# Designing a Nanobody Against an Arf-GAP Domain Protein

## The target and the starting pose

The target is an Arf-GAP domain-containing protein from Protostomia, and the chain used here may be just one domain of it. Proteins of this family switch off small Arf GTPases by speeding up their GTP hydrolysis.

Target sequence: MSSRSERDKAKQLQEKCQSVLNALLRDEDNKYCVDCDSKGPRWASWNIGVFLCIRCAGIHRNLGVHISKVKSVNLDSWTPEQVVSLQQMGNSS

The binder is a nanobody, a single antibody domain that reaches its target with three loops, CDR1 to CDR3. Its residues are numbered straight along the chain shown, not by an antibody scheme.

Starting nanobody: QVQLVESGGGLVQVGGSLRLSCVVSGSVSIVILLGWYRQAPGKRREMVADIFRKGITRYAGSVKGRFTISRDNAKKTSYLQMNNVKPEDTGVYYCRLFTENDYWGQGTQVTVSS

Modelled complex:
Amino acid sequence: MSSRSERDKAKQLQEKCQSVLNALLRDEDNKYCVDCDSKGPRWASWNIGVFLCIRCAGIHRNLGVHISKVKSVNLDSWTPEQVVSLQQMGNSS
Amino acid sequence: QVQLVESGGGLVQVGGSLRLSCVVSGSVSIVILLGWYRQAPGKRREMVADIFRKGITRYAGSVKGRFTISRDNAKKTSYLQMNNVKPEDTGVYYCRLFTENDYWGQGTQVTVSS
């Protein structure tokens, strides 16, 4: 394990992922939970590509990770692959 | 009193087509997932296709390119269009509605004959 440089790169990558997520949330298509239309979703299913309120995110967890892979936009770490998957689908797709 | 009623099952020749319908009756405020599952004798019930409220779809590998799921929100209806059917598609097809609760229909028989 290196080094400050590797930790700095990882931190920058997470910040870039978060910036993209925040931009996605400003899109009109993502202002409302895909399932119940509750305003201001803060969760997402990254394999389906949708944004969810906390209640619907909880229900998605009951579906199982093989169907819906749910993360908190603000509280979980994101990989670029997960962010790209979310970008390509979107609530309106 | 949410009820799911499947229809459209029956006998179909190999290579033929059949369209299944599932009508949801009763009060349902949130619809997360509508799905179709099937069960052949002696086998476990398996997912065939599902569709989320905004139209995102998923398919079992064995039916990809042959089956299409769709929904009509105004009629509270889910459809499964089955094309180019094969003998292994024979079974009882169940409609599934996933909300805060998990609802299933009674099933409709599909039999593929040569």

Every structure and every outcome below was computed; nothing was measured in an assay.

In the starting model, the nanobody sat over a greasy patch on the target with charged residues around it. From CDR1, I32 lay against the target's D35, I59 and H60. From CDR2, F52 covered I48 and H60, I56 touched I48 and S93, and K54 rested on V34. R53 hydrogen-bonded to the backbone of D35 and formed a salt bridge with D37, while R58 did much the same for I67, with a backbone hydrogen bond and side-chain contact. From CDR3, F98 nestled among I59, N62 and L63, and E100 paired with the target's R55. This design was the first reference, the one each new mutant was built on and compared with.

## The CDR2 rim and the E100 salt bridge

The first mutant carried R58→L in CDR2. R58 had held the backbone of the target's I67 by a hydrogen bond and lain against its side chain. Predicted binding verdict for R58→L in the binder: steady, so the reference stayed. L58 still packed against I67 but lost the hydrogen bond, and the nearby L33 picked up the target's L63. Leucine's greasy contact with isoleucine probably made up for the lost polar one.

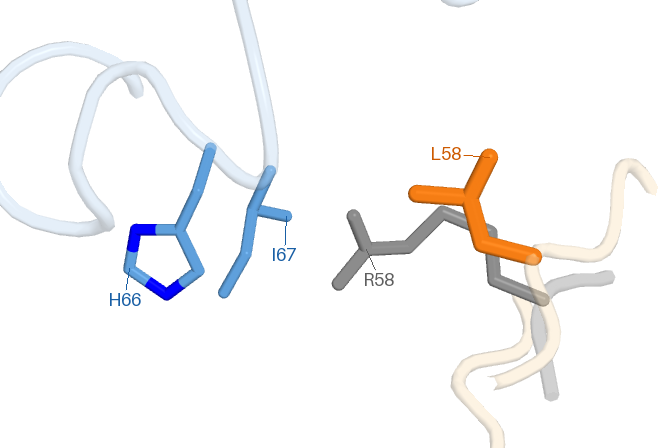
R58→L beside the target's H66 and I67, with the old side chain in gray, the new one in orange and the target in blue. Throughout, dashed lines are the polar contacts of just the one model drawn; the description keeps to bonds found in a majority of the models.

Next came K54→R, also in CDR2, where the lysine had rested on the target's V34. The mutation appeared to impair predicted binding, and the reference was kept. The model gave no dependable placement for R54, so its contacts can't explain the result. Both side chains are positively charged; arginine is bulkier, and it may not have fitted well in this setting.

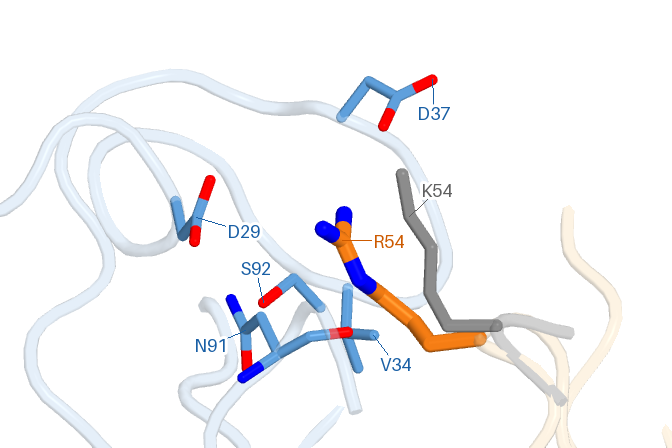
K54→R laid onto the earlier pose, near the target's D29, V34 and D37.

The third mutant moved to CDR3 with E100→S. E100 had formed a salt bridge with the target's R55 and leaned on I59. Following E100→S, the binder was predicted to bind the target more weakly, and the reference did not change. Serine is short and uncharged, so it cannot pair with an arginine as glutamate does. That loss is the likely reason, though the mutant's own pose was uncertain.

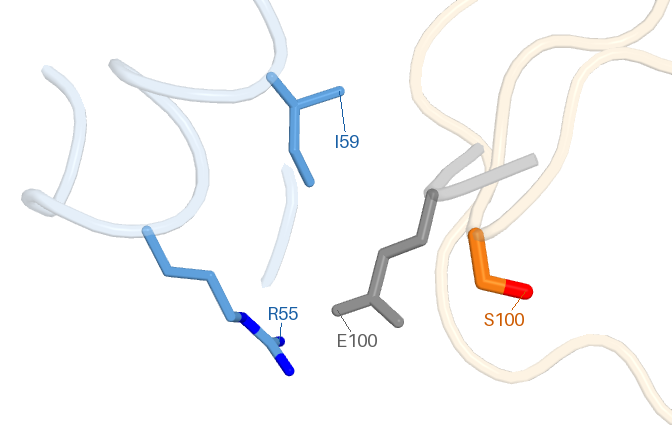
E100→S laid onto the earlier pose, facing the target's R55 and I59.

## The greasy CDR1 contact and its neighbors

I32→K changed the CDR1 residue that had touched the target's D35, I59 and H60. Scoring I32→K suggested poorer binding to the target, and the mutant was set aside. No trustworthy pose came back. D35 might seem to invite a lysine, but the position also faces I59, and burying a charge against a greasy surface is usually costly.

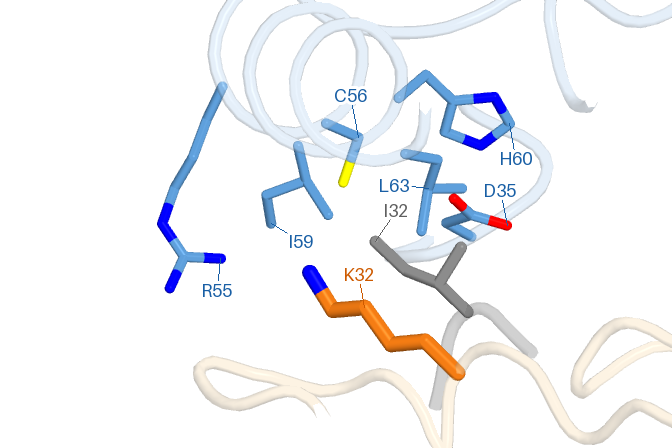
I32→K near the target's D35, I59, H60 and L63.

The same I32→K then returned together with R58→I, which replaced the arginine that held I67. Placed in the reference, the pair shifted predicted binding unfavorably, and by a large margin. The reference stood. Neither new side chain could be placed with confidence. Lysine had already looked unwelcome at position 32, but R58→I was never tested alone, so its share of the damage is unknown.

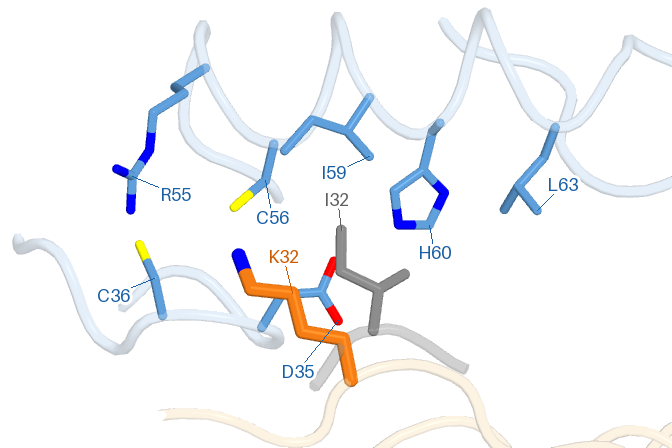
I32→K, from the pair with R58→I, laid onto the earlier pose near the target's D35, I59 and H60.

Another pair joined L33→D in CDR1 to R53→S in CDR2. L33 had only grazed the target's L63, while R53 held the D35 backbone and paired with D37. If you made both mutations in this binder, predicted binding went down sharply, and the reference carried on. The model lost a reliable interface. An acid facing leucine and the loss of a positive charge beside two aspartates are both plausible causes, and this mutant can't separate them.

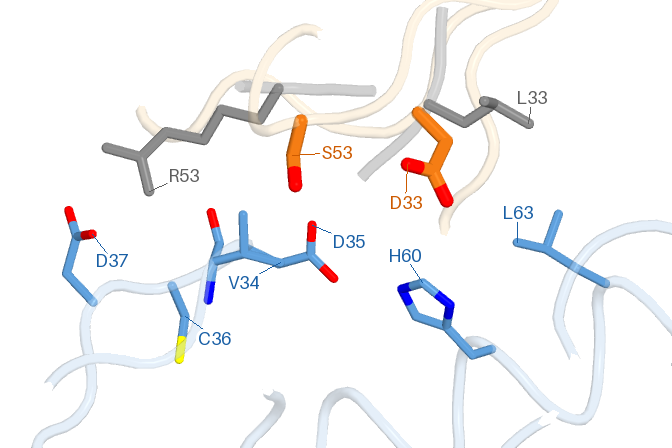
R53→S and L33→D laid onto the earlier pose, near the target's D35, D37 and L63.

R58→D put an acid where arginine had gripped the target's I67. Predicted binding verdict for R58→D in the binder: much worse, with the reference unchanged. D58 found no convincing place in the model. Since leucine was tolerated here, losing the arginine's hydrogen bond is not enough to explain the drop. More likely, a negative charge suits the greasy I67 poorly.

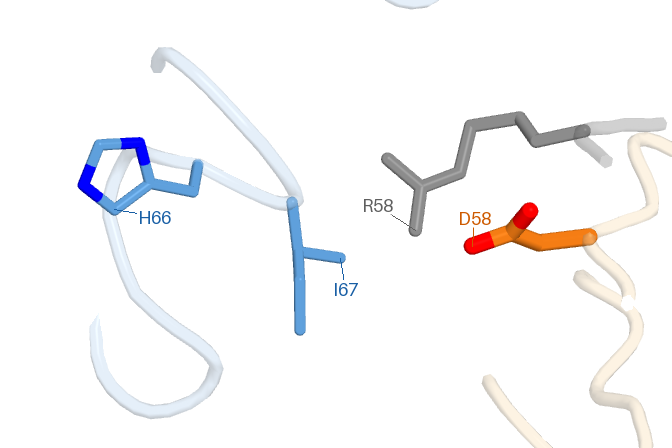
R58→D beside the target's H66 and I67.

The next mutant combined I30→G in CDR1 with R53→P in CDR2. I30 had made only slight contact with the target's D35 and R55, whereas R53 had its hydrogen bond to D35 and its salt bridge with D37. Together the two mutations appeared to impair predicted binding severely, and the reference remained. Neither residue could be modelled with confidence. Glycine loosens a loop, proline stiffens one, and the proline also removes a charge, but the blame can't be divided.

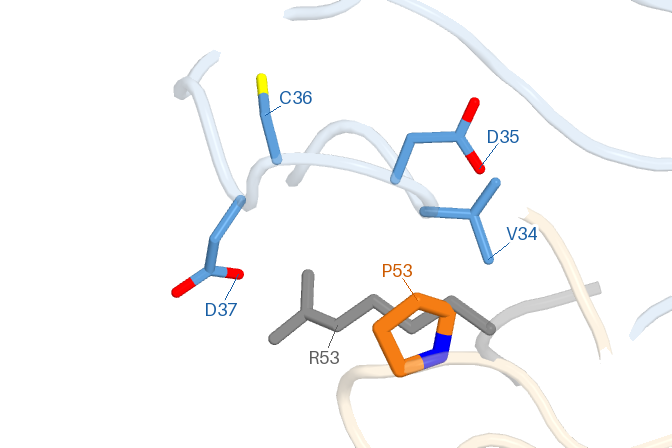
R53→P, from the pair with I30→G, near the target's V34, D35 and D37.

I30→V was then tried alone, trimming that lightly touching isoleucine. Following I30→V, the binder was predicted to bind about as strongly as before, so the reference was not replaced. V30 rested on the target's D35, while R58 lost its hydrogen bond to the I67 backbone. The two residues are close in size and equally greasy, which fits the small effect.

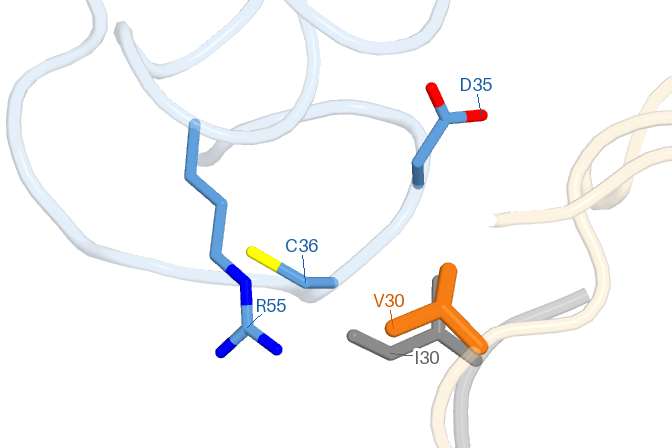
I30→V near the target's D35, C36 and R55.

I32→V made a similar trim at the residue touching D35, I59 and H60. Scoring I32→V suggested better binding to the target, and this mutant became the new reference. V32 kept all of those contacts, and I30 now reached I59, though R58 again gave up its hydrogen bond. A slightly smaller greasy side chain may simply fit this spot better.

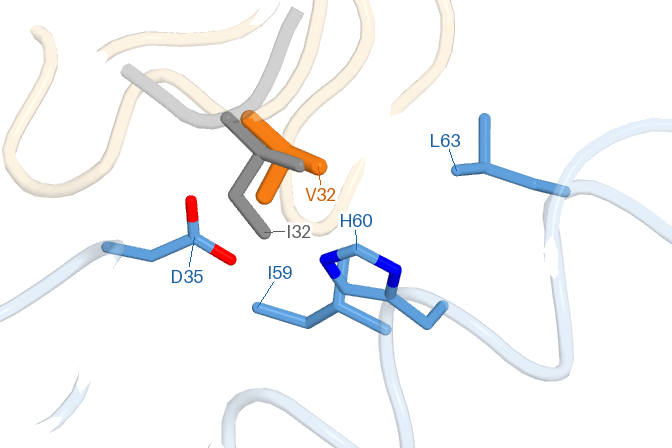
I32→V against the target's D35, I59, H60 and L63.

## The tip of CDR2 and the middle of CDR3

On the new reference, K54→R came back, this time with F98→Q in CDR3. K54 had rested on the target's V34, and F98 on I59, N62 and L63. Placed in the reference, the pair shifted predicted binding favorably by a wide margin, and the design was carried forward. R54 kept V34, and Q98 kept only L63. Elsewhere, S29 gained a hydrogen bond to the target's R55, L33 reached I67 and F52 reached L63, while V32 let go of H60. K54→R had looked harmful alone in the original design, so the gain may come from F98→Q or from the new setting; the pair doesn't say which.

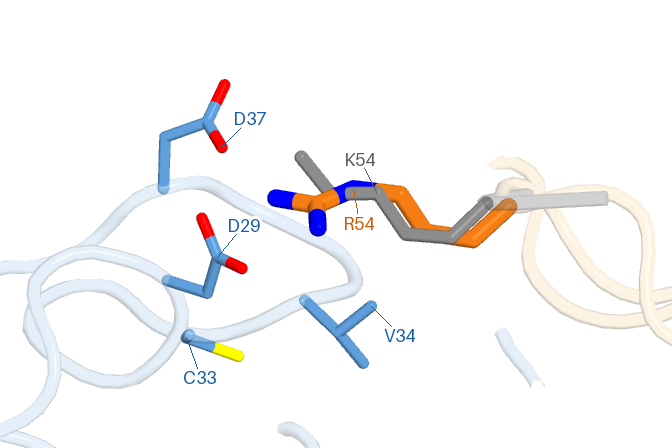
K54→R, from the pair with F98→Q, near the target's D29, V34 and D37.

R53→K followed, at the arginine that hydrogen-bonded to the D35 backbone and paired with D37. If you made R53→K in this binder, predicted binding went up, and the mutant became the reference. K53 kept its hold on D35 but not the salt bridge with D37. V32 regained H60, while S29 lost its bond to R55 and L33 lost I67. With contacts both won and lost, the model offers no clear reason for the gain, except that the positive charge near D35 survived.

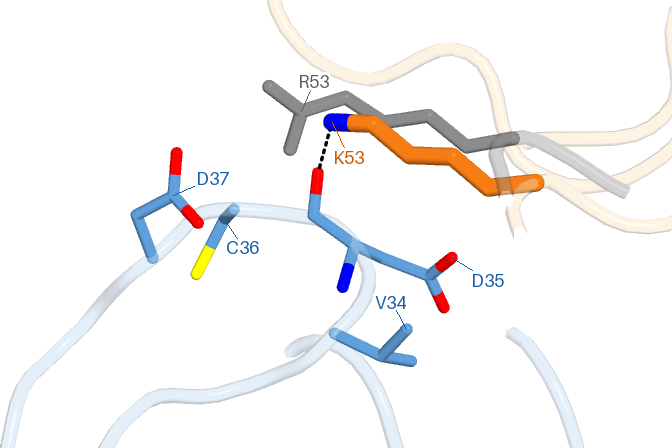
R53→K near the target's V34, D35 and D37.

Q98→M revisited CDR3, where Q98 touched the target's L63. Predicted binding verdict for Q98→M in the binder: far worse, and the reference held. The whole pose moved. M98 landed on I48 and I67, I30 lost C36, and V32 lost D35 and I59. Greasy methionine may have been drawn toward the greasy patch at the expense of the CDR1 contacts.

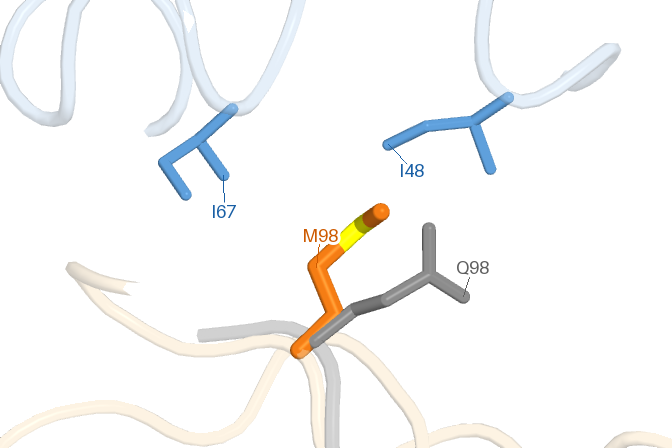
Q98→M with the old binder laid onto the new pose, near the target's I48 and I67.

R54→E reversed the charge at the tip of CDR2. In the reference, R54 hydrogen-bonded to the backbone of the target's D29 and to S93, and lay against V34. The mutation appeared to impair predicted binding heavily, so the reference stayed. E54 had no reliable placement. A negative side chain near D29 would be expected to meet repulsion where arginine had found partners.

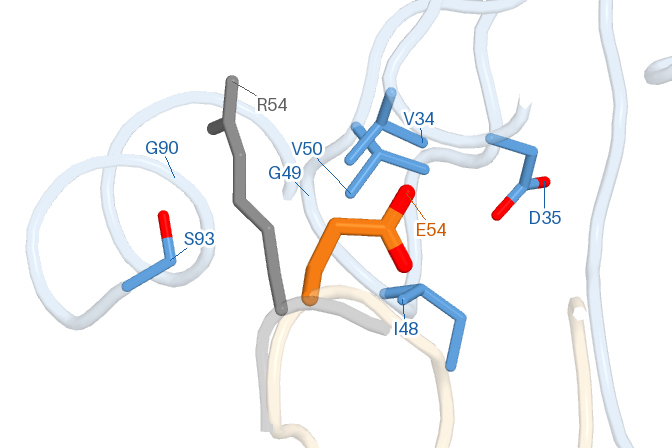
R54→E laid onto the earlier pose, near the target's V34, D35 and S93.

## Charge at the edges

S29→D placed an acid in CDR1, where serine had just brushed the target's R55. Following S29→D, the binder was predicted to bind about as strongly as before, and the reference was retained. D29 did form a salt bridge with R55. E100 already paired with that arginine, so a second acid may have added little.

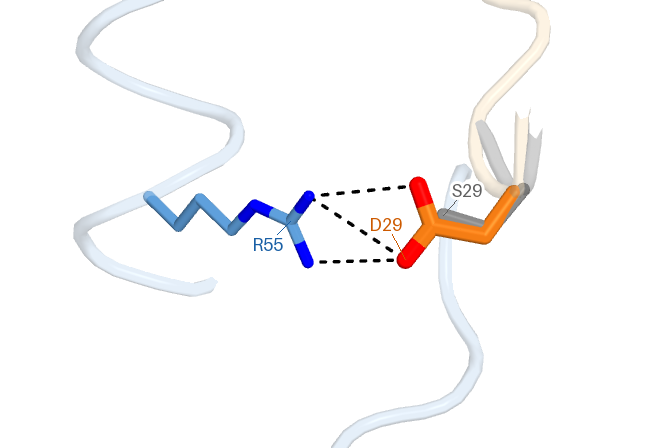
S29→D facing the target's R55.

K53→R and R58→L were then made together. K53 held the D35 backbone, and R58 now only packed against I67. Scoring the pair suggested much poorer binding to the target, and the reference was kept. R53 recovered its salt bridge with D37 and S29 its hydrogen bond to R55, but L58 hardly met I67 and V32 lost H60. These contacts don't account for so large a drop.

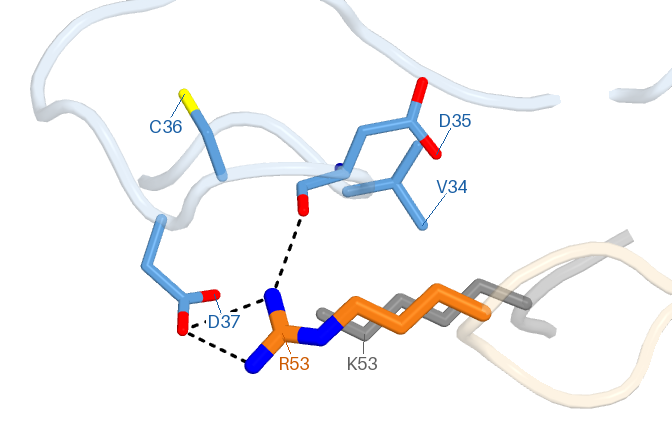
K53→R, from the pair with R58→L, near the target's D35 and D37.

## The best design and what this target wants

The best design was the reference carrying I32→V, K54→R, F98→Q and R53→K, predicted to bind far more strongly than the start.

Final nanobody: QVQLVESGGGLVQVGGSLRLSCVVSGSVSIVVLLGWYRQAPGKRREMVADIFKRGITRYAGSVKGRFTISRDNAKKTSYLQMNNVKPEDTGVYYCRLQTENDYWGQGTQVTVSS

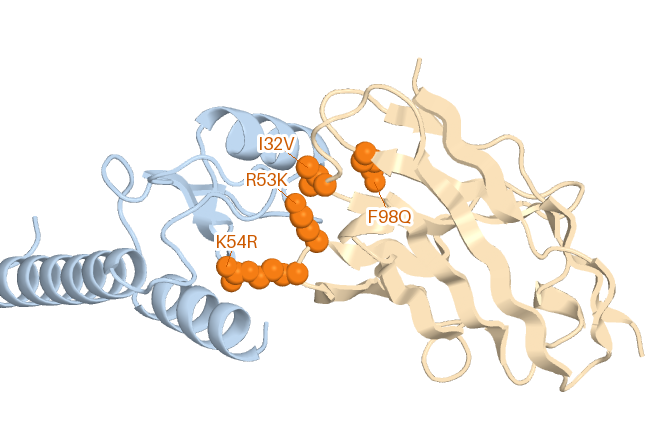
The whole final complex, with the target in pale blue, the binder in pale orange and the changed side chains as orange spheres.

The predictions favor a greasy center with charges placed around it. Position 32 wants a compact greasy side chain against I59 and H60: valine looked better than isoleucine, and lysine looked poor. Position 30 accepts isoleucine or valine. F52, never varied, covers I48, H60, L63 and I67 in the final model.

Around that center, position 53 favors a positive side chain that can reach the D35 backbone, with lysine ahead of arginine in the one direct comparison. Position 54 also wants a positive charge, and glutamate there looked very costly, but arginine's advantage over lysine was seen only alongside F98→Q. Position 100 should keep its glutamate for R55; a further acid at position 29 brought no clear gain.

Position 98 favors glutamine over methionine in the final setting, though the step from phenylalanine was never tested alone. Position 58 is safest as arginine: leucine was tolerated in the starting design but came with a large loss when paired with K53→R. Above all, the predictions advise against acids at 54 and 58, and against a charge at 32.